# Nanobody mutations at a helical site on a Ramlibacter DUF4157 protein

The target is a DUF4157 domain-containing protein from Ramlibacter, and the sequence used may be one domain of it. The site is mostly helical, with aromatic and aliphatic side chains alongside charged residues of both signs.

Target sequence: MRIVSTSLLFWADGMTVAPGLVFVHPRVRTDAGLLAHEAVHCRQMREVGLLRFWWFYFTCPAFRLWAEVEAYRVSLRHQPSGVRHFARALAHGYLLRITPAQAESLLRG

Starting nanobody (VHH) sequence: QLQLVESGGGLVQAGGSMRLSCAASRNIRGDPVGWHRQAPGKQRELVAKIILEFPIYADSVKGRFTISRDNTKNTVYLQMNSLKVEDTAVYYCAALDFYDYREYWGQGTQVTVSS

In silico complex, binder last:
């Protein structure tokens, strides 16, 4: 997995663009939880296919929810005390129309 | 509430095959469904999952196990081939239910692989 640090990520701390390629903001370059989160997306892209992943990610809220729940569960394993923060990020940052309570339920699984 | 019932477990010789079924009490079309297993004294681990039409496998079972979904029967299957003694475990079905945003688990089914 190649990690490219860039300050041009004004909308997120990290972004997986393709299997093996992740952009991160410099302020979180060494955040193991964030990197592990983005590594989940790399694996998902390898299993589903790059173009199929992005197509379903942007057109299907259920697929997007699944993809981010898997990634945030990894974030939670790295920082168990962050469950409320991750639940709010999931509920508000992805156009999923779910509540933080619903997100927390999914993350605690 | 969603109920999941596993079936198909039992005793099988190493090298043999077995098919597990996970029947859901309502339509789970497209919802993520996974098979997990727990061997005695070990932590429960993911074996395989399916979301929409996309199967995803743990490395330890890739090439030997196949997950599939029959939406007309609200059932998810795990076909297990080339079974090994180390595949012995209780197998659990779990679904991430997008109707109420909760994860549901079955009661488990025992799979025993004898040498």
């Amino acid at each position: 997995m190649r990690i490219v640090s860039t300050s041009l990520l004004f909308w997120a701390d990290g972004m997986t663009v393709a299997p093996g390629l992740v952009f991160v903001h410099p302020r979180v370059r060494t955040d193991a939880g964030l990197l592990a989160h983005e590594a989940v997306h790399c694996r998902q892209m390898r299993e589903v296919g790059l173009l199929r992943f992005w197509w379903f990610y942007f057109t299907c809220p259920a697929f997007r929810l699944w993809a981010e729940v898997e990634a945030y569960r990894v974030s939670l394993r790295h920082q168990p005390s962050g469950v409320r923060h991750f639940a709010r990020a999931l509920a508000h940052g992805y156009l999923l129309r779910i509540t933080p309570a619903q997100a927390e339920s999914l993350l605690r699984g | 509430q969603l109920q999941l019932v596993e079936s198909g477990g039992g005793l099988v010789q190493a090298g043999g095959s077995m098919r597990l079924s996970c029947a859901a009490s309502r339509n789970i079309r497209g919802d993520p469904v996974g098979w997990h297993r727990q061997a005695p004294g070990k932590q429960r681990e993911l074996v395989a999952k399916i979301i929409l039409e996309f199967p995803i496998y743990a490395d330890s079972v890739k090439g030997r196990f196949t997950i599939s979904r029959d939406n007309t029967k609200n059932t998810v299957y795990l076909q297990m081939n080339s079974l090994k003694v180390e595949d012995t475990a209780v197998y659990y079905c779990a679904a991430l239910d997008f109707y109420d945003y909760r994860e549901y688990w079955g009661q488990g089914t025992q799979v025993t692989v004898s040498s």

Every structure and binding effect described here is predicted by computation rather than measured. Numbering is sequential along each chain and follows no antibody scheme.

In the starting model, the binder's Pro32 in CDR1 rests on target Trp66. In CDR2, Ile51, Leu52 and Phe54 together cover target Val48, Arg52, Phe56, Phe63 and Trp66, while Ile56 meets target Glu47 and Trp66. In CDR3, Phe98 and Tyr101 lie around target Leu65. Salt bridges join binder Lys49, Lys62 and Glu103 to target Glu70, Glu47 and Arg73, respectively. Each mutant is made from, and compared with, the best design so far.

## 1. P32T, F54Y and F98L

With P32T, F54Y and F98L, predicted affinity falls sharply, and the starting design is retained. The mutant cannot be placed reliably on the target. It adds hydroxyl groups where Pro32 meets target Trp66 and where Phe54 meets a largely nonpolar patch, and it removes the Phe98 ring from target Ala62, Leu65 and Trp66. Any of these could be responsible.

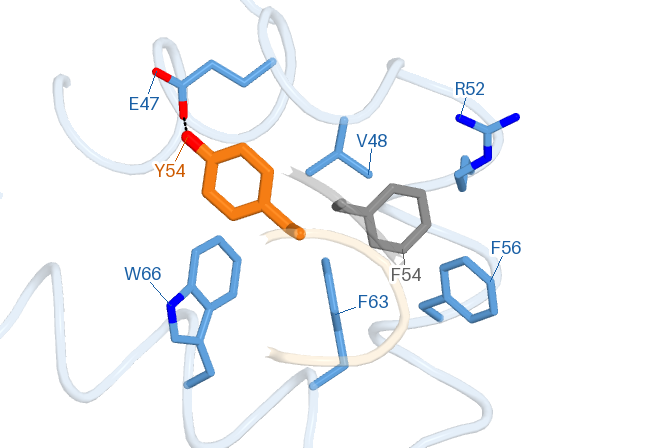
F54Y, with the old side chain in gray, the new one in orange, and target Glu47, Val48, Arg52, Phe56, Phe63 and Trp66 in blue. These views use one predicted model apiece and draw its polar contacts as dashes; a bond that most other predictions lack is treated as absent in the text.

## 2. F98E

F98E gives a much poorer predicted binder and is discarded. The original CDR3 ring lies against target Ala62, Leu65 and Trp66, whereas the mutant has no dependable binding mode. Burying a carboxylate among these uncharged residues would probably strip away its water without supplying a charged partner.

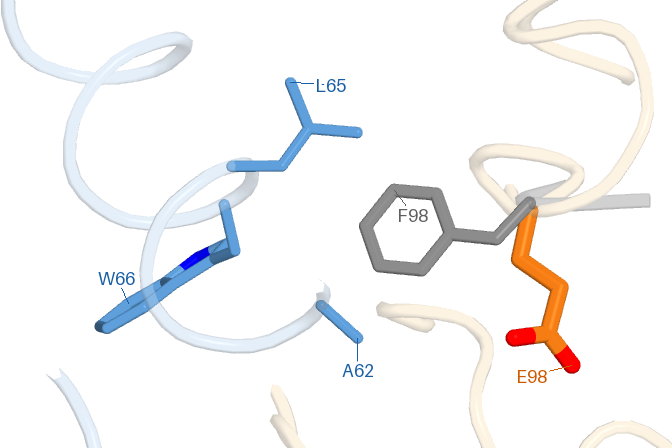
F98E, overlaid on the earlier pose, with target Ala62, Leu65 and Trp66.

## 3. P32L, F54Q and L96F

Predicted affinity rises with P32L, F54Q and L96F, and this mutant becomes the best design so far. Leu32 keeps the contact with target Trp66. Gln54 trades the ring's nonpolar contacts for hydrogen bonds to target Arg52 and the backbone of target Glu47. In CDR3, where Leu96 only grazes the surface, Phe96 sits against target Leu65, Trp66 and Leu106.

The binder also shifts. Its Lys49 gains a salt bridge to target Glu47 as framework Lys62 loses one, and its Leu52 gains contact with target Val48 and a backbone hydrogen bond to target Arg52. Binder Ile56 leaves target Trp66, and Phe98 leaves target Leu65. Fuller hydrophobic packing may contribute, but this mutant cannot apportion the credit.

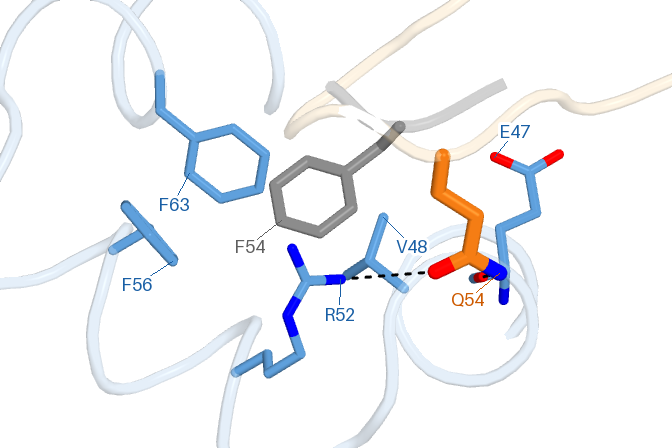
F54Q with target Glu47, Val48, Arg52, Phe56 and Phe63.

## 4. E103D

E103D causes a large fall in predicted affinity and is not kept. Glu103 in CDR3 touches target Trp66 and forms a salt bridge with target Arg73; with aspartate, the binder's placement becomes uncertain. Aspartate has the same charge but is one methylene shorter, which suggests that reach matters.

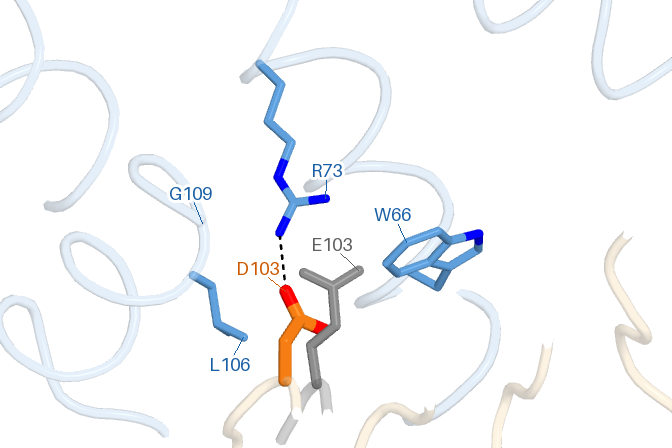
E103D with target Trp66, Arg73, Leu106 and Gly109.

## 5. Q54F

The Q54F mutant is a far poorer predicted binder, so Gln54 stays. No convincing complex emerges. A phenyl ring cannot reproduce glutamine's hydrogen bonds to target Glu47 and Arg52, and although the starting design accommodates it, it may be too bulky for the shifted arrangement.

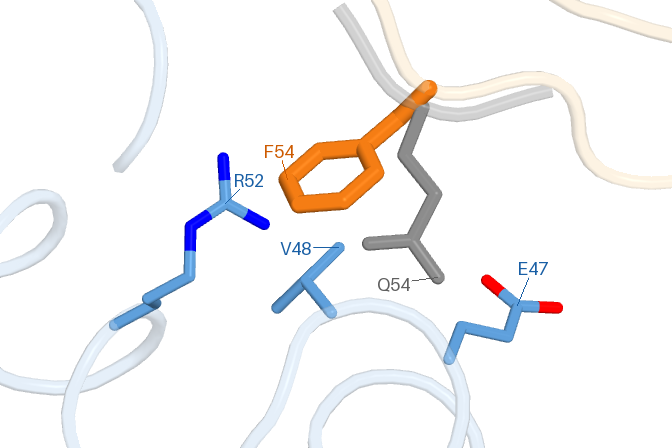
Q54F, overlaid on the earlier pose, with target Glu47, Val48 and Arg52.

## 6. R29K, Q54F and F96K

Combining R29K, Q54F and F96K lowers predicted affinity steeply, and none is carried forward. The mutant's orientation is unresolved. Arg29 in CDR1 has no stable target contact to lose, whereas Lys96 puts a charge where Phe96 meets target Leu65, Trp66 and Leu106. That looks unfavorable, but Q54F alone already produces a large fall.

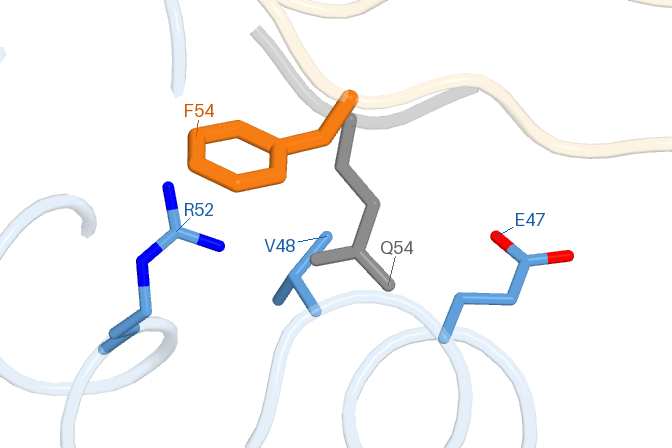
Q54F superimposed on the earlier pose beside target Glu47, Val48 and Arg52.

## 7. L32P

L32P yields a better predicted binder, which becomes the best design so far. The restored proline contacts target Trp66, as leucine does. Elsewhere, binder Phe98 gains contact with target Phe63, and Gln54 loses its hydrogen bonds, which therefore seem dispensable. Proline may help by restricting the CDR1 backbone. The gain in mutant 3 evidently does not require Leu32.

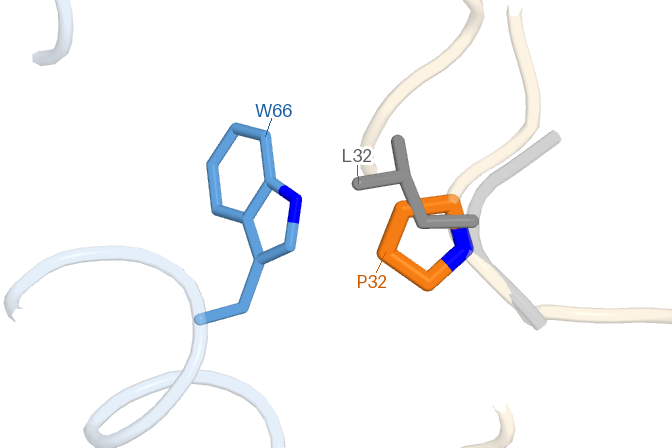
L32P beside target Trp66.

## 8. Q54F

When Q54F is made with Pro32 in place, predicted affinity falls a long way, and the mutation is rejected. The mutant has no well-defined position on the target. Gln54 now only brushes target Glu47, Val48 and Arg52, so lost hydrogen bonds cannot be the general explanation. A poor fit of the rigid ring in designs carrying Phe96 would account for both this result and mutant 5.

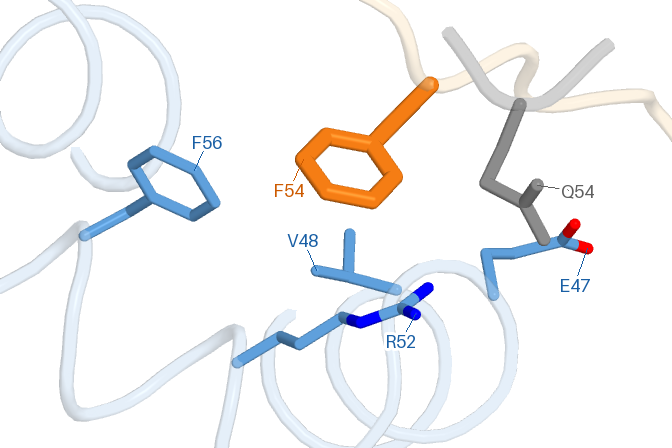
Q54F with target Glu47, Val48, Arg52 and Phe56.

## 9. I51V, Q54F and E103D

Together, I51V, Q54F and E103D make a much poorer predicted binder, which is set aside. Beforehand, Ile51 contacts target Val48, Phe63 and Trp66, and Glu103 pairs with target Arg73; afterwards, no contacts can be assigned with confidence. Q54F could explain the fall by itself, so little can be inferred about Val51.

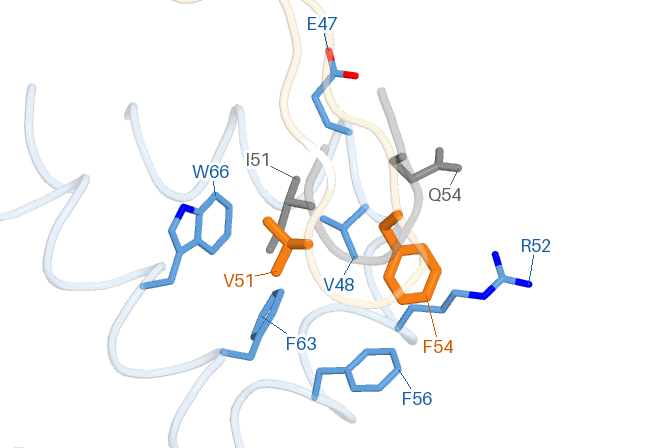
I51V and Q54F with target Glu47, Val48, Arg52, Phe56, Phe63 and Trp66.

## 10. G30N, I51V and E103D

Predicted affinity is about unchanged by G30N, I51V and E103D, and the best design so far stands. Binder position 30 has no persistent target contact either way. Val51 keeps target Val48 and Trp66 but loses Phe63, and Asp103 still pairs with target Arg73. Binder Leu52 exchanges its backbone hydrogen bond to target Arg52 for a packing contact. The mutations could each be neutral, or their effects could cancel.

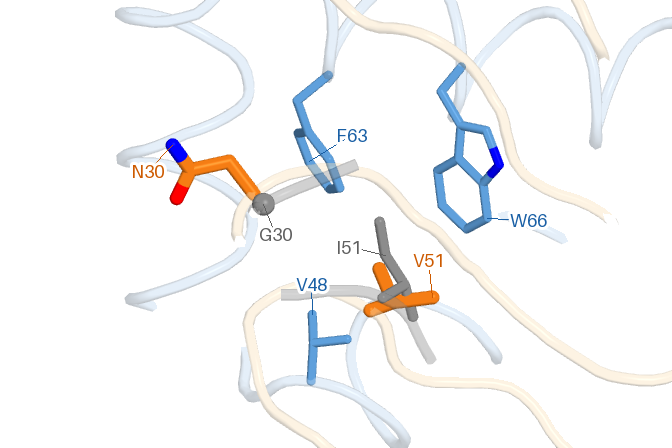
I51V and G30N, with target Val48, Phe63 and Trp66.

## 11. F96L

Predicted affinity drops heavily with F96L, so Phe96 is retained. Without the ring against target Leu65, Trp66 and Leu106, the model finds no reliable arrangement, probably because leucine fills that surface less well. Taken with mutant 8, this suggests that Gln54 and Phe96 work as a pair, since returning either to its starting residue is costly.

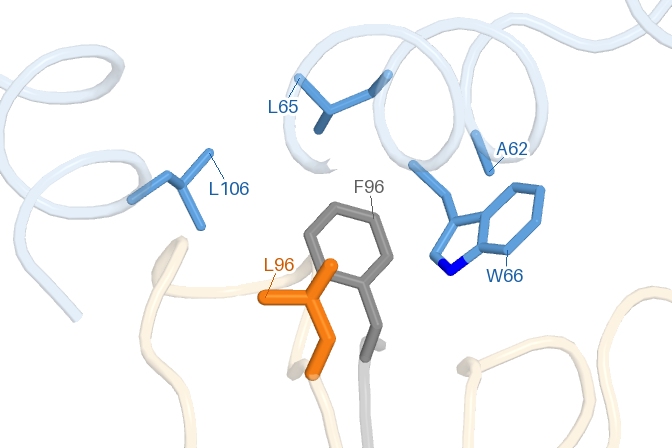
F96L with target Ala62, Leu65, Trp66 and Leu106.

## 12. G30N

G30N alone leaves predicted affinity essentially level and is not adopted. Neither glycine nor asparagine at this CDR1 position engages the target consistently, as expected for a residue outside the interface.

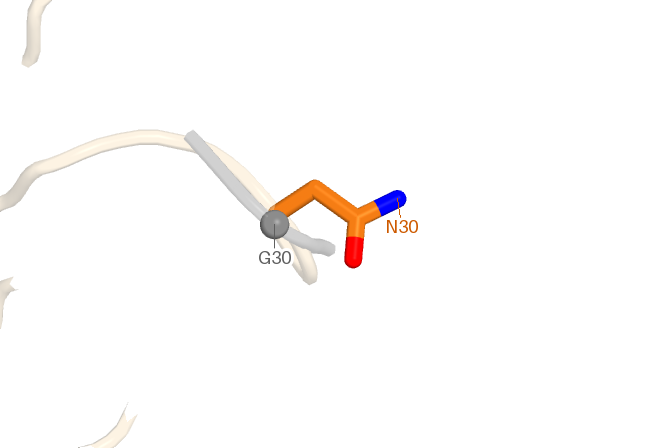
G30N, with no target residue near enough to be drawn.

## 13. E103D

Made alone in the Pro32 background, E103D gives a poorer predicted binder, and Glu103 stays. The salt bridge to target Arg73 survives, so the contacts do not explain the loss directly. The shorter side chain may form it with less favorable geometry. The penalty is smaller than in mutant 4, showing that its size depends on the surrounding design.

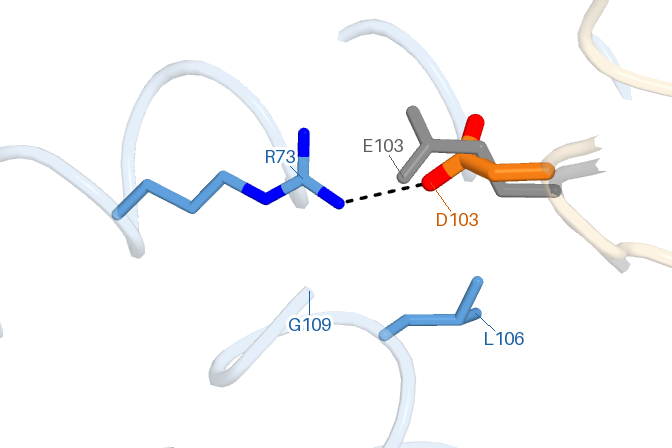
E103D with target Arg73, Leu106 and Gly109.

## 14. I51V

With I51V alone, predicted affinity rises, making this the best design so far. Valine gives up target Phe63 while keeping Val48 and Trp66, and the neighboring binder Leu52 gains packing against target Arg52. Trimming the side chain may let CDR2 settle more closely. In mutant 10, this benefit probably offsets the cost of E103D.

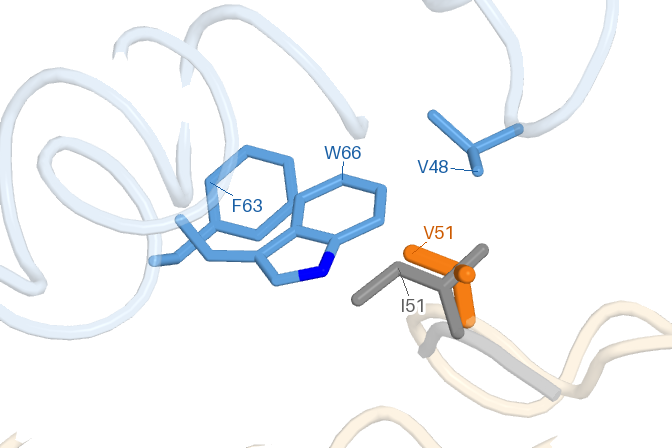
I51V with target Val48, Phe63 and Trp66.

## 15. P32W, K49S and Q54E

The mutant carrying P32W, K49S and Q54E is a far poorer predicted binder and is dropped. Its binding mode is undetermined. Lys49 in CDR2, though close to the like charge of target Arg43, bridges target Glu47 and Glu70, which serine cannot do. Glu54 could be repelled by target Glu47, and Trp32 could crowd target Trp66. These effects are not separated.

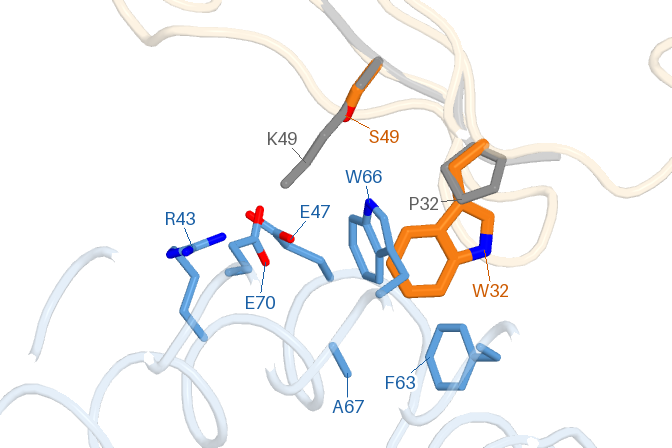
P32W and K49S, overlaid on the earlier pose, with target Arg43, Glu47, Phe63, Trp66, Ala67 and Glu70.

## 16. I56R

I56R lowers predicted affinity and is not retained. Arginine at this CDR2 position keeps isoleucine's contact with target Glu47 and adds a salt bridge to it, while binder Leu52 loses its packing against target Arg52. The new ion pair may not repay that loss and the cost of desolvating the charges.

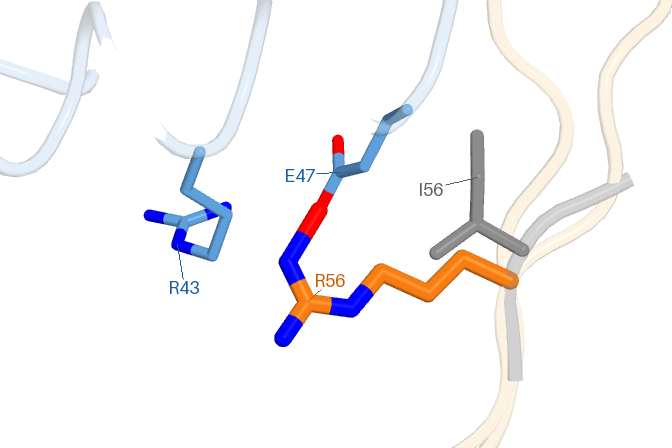
I56R with target Arg43 and Glu47.

## 17. P32F, K49H and F98H

A large fall in predicted affinity follows P32F, K49H and F98H, and the best design so far is unchanged. The modelled complex is too uncertain to interpret. Mostly neutral histidine is probably a weak substitute for Lys49 beside target Glu47 and Glu70, and it is more polar than Phe98, which covers target Cys60, Ala62 and Phe63. Phe32 adds bulk near target Trp66. No single cause can be assigned.

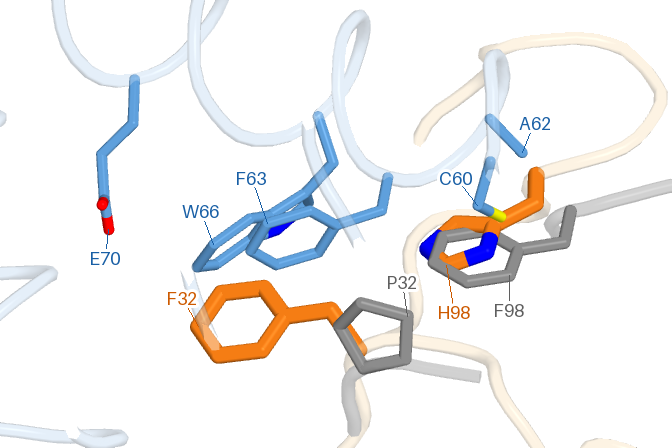
F98H and P32F, overlaid on the earlier pose, with target Cys60, Ala62, Phe63, Trp66 and Glu70.

## 18. I56F

I56F produces a poorer predicted binder, so Ile56 remains. The ring keeps the contact with target Glu47 and also reaches target Arg43. The added contact does not explain the fall, although covering charged residues with a larger nonpolar group may hinder their hydration.

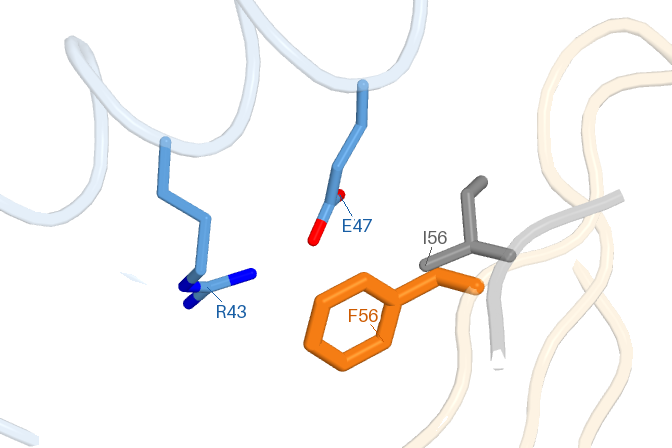
I56F with target Arg43 and Glu47.

## The final design and what the predictions favor

The best design overall is mutant 14, which differs from the start by I51V, F54Q and L96F. It is a far better predicted binder than the starting design, and its interface is modelled with moderate confidence.

Final sequence: QLQLVESGGGLVQAGGSMRLSCAASRNIRGDPVGWHRQAPGKQRELVAKIVLEQPIYADSVKGRFTISRDNTKNTVYLQMNSLKVEDTAVYYCAAFDFYDYREYWGQGTQVTVSS

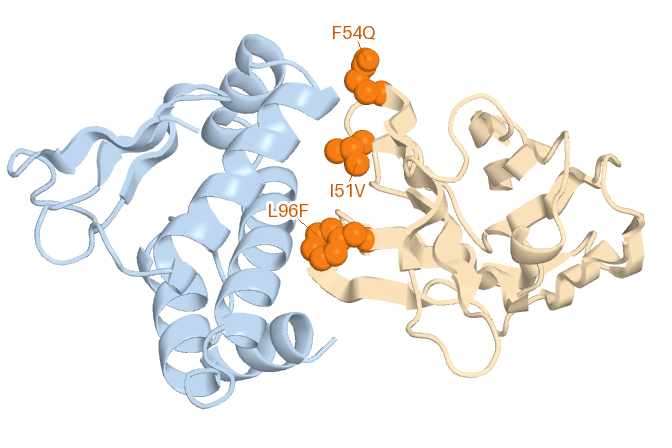
The final complex, with the target in pale blue, the binder in pale orange and the side chains that differ from the start as orange spheres.

The predictions favor nonpolar coverage of the surface around target Phe63, Leu65 and Trp66. In CDR3, this comes from aromatic rings at binder positions 96 and 98, accompanied by Tyr101. CDR1 and CDR2 contribute compact residues, with Pro32 preferred to leucine and Val51 to isoleucine, while Leu52 spans target Val48, Arg52, Phe56 and Phe63. Binder Leu52 and Tyr101 are never varied, so their roles rest on contacts alone.

Among polar residues, the models favor Gln54 when Phe96 is present, and the longer reach of Glu103 toward target Arg73. Binder Lys49 complements target Glu47 and Glu70, although it is only ever replaced alongside other mutations. The binder changes to avoid, according to the predictions, are glutamate at 98, leucine at 96 alongside Gln54, phenylalanine at 54 alongside Phe96, aspartate at 103, and arginine or phenylalanine at 56, where extra contacts come with lower predicted affinity.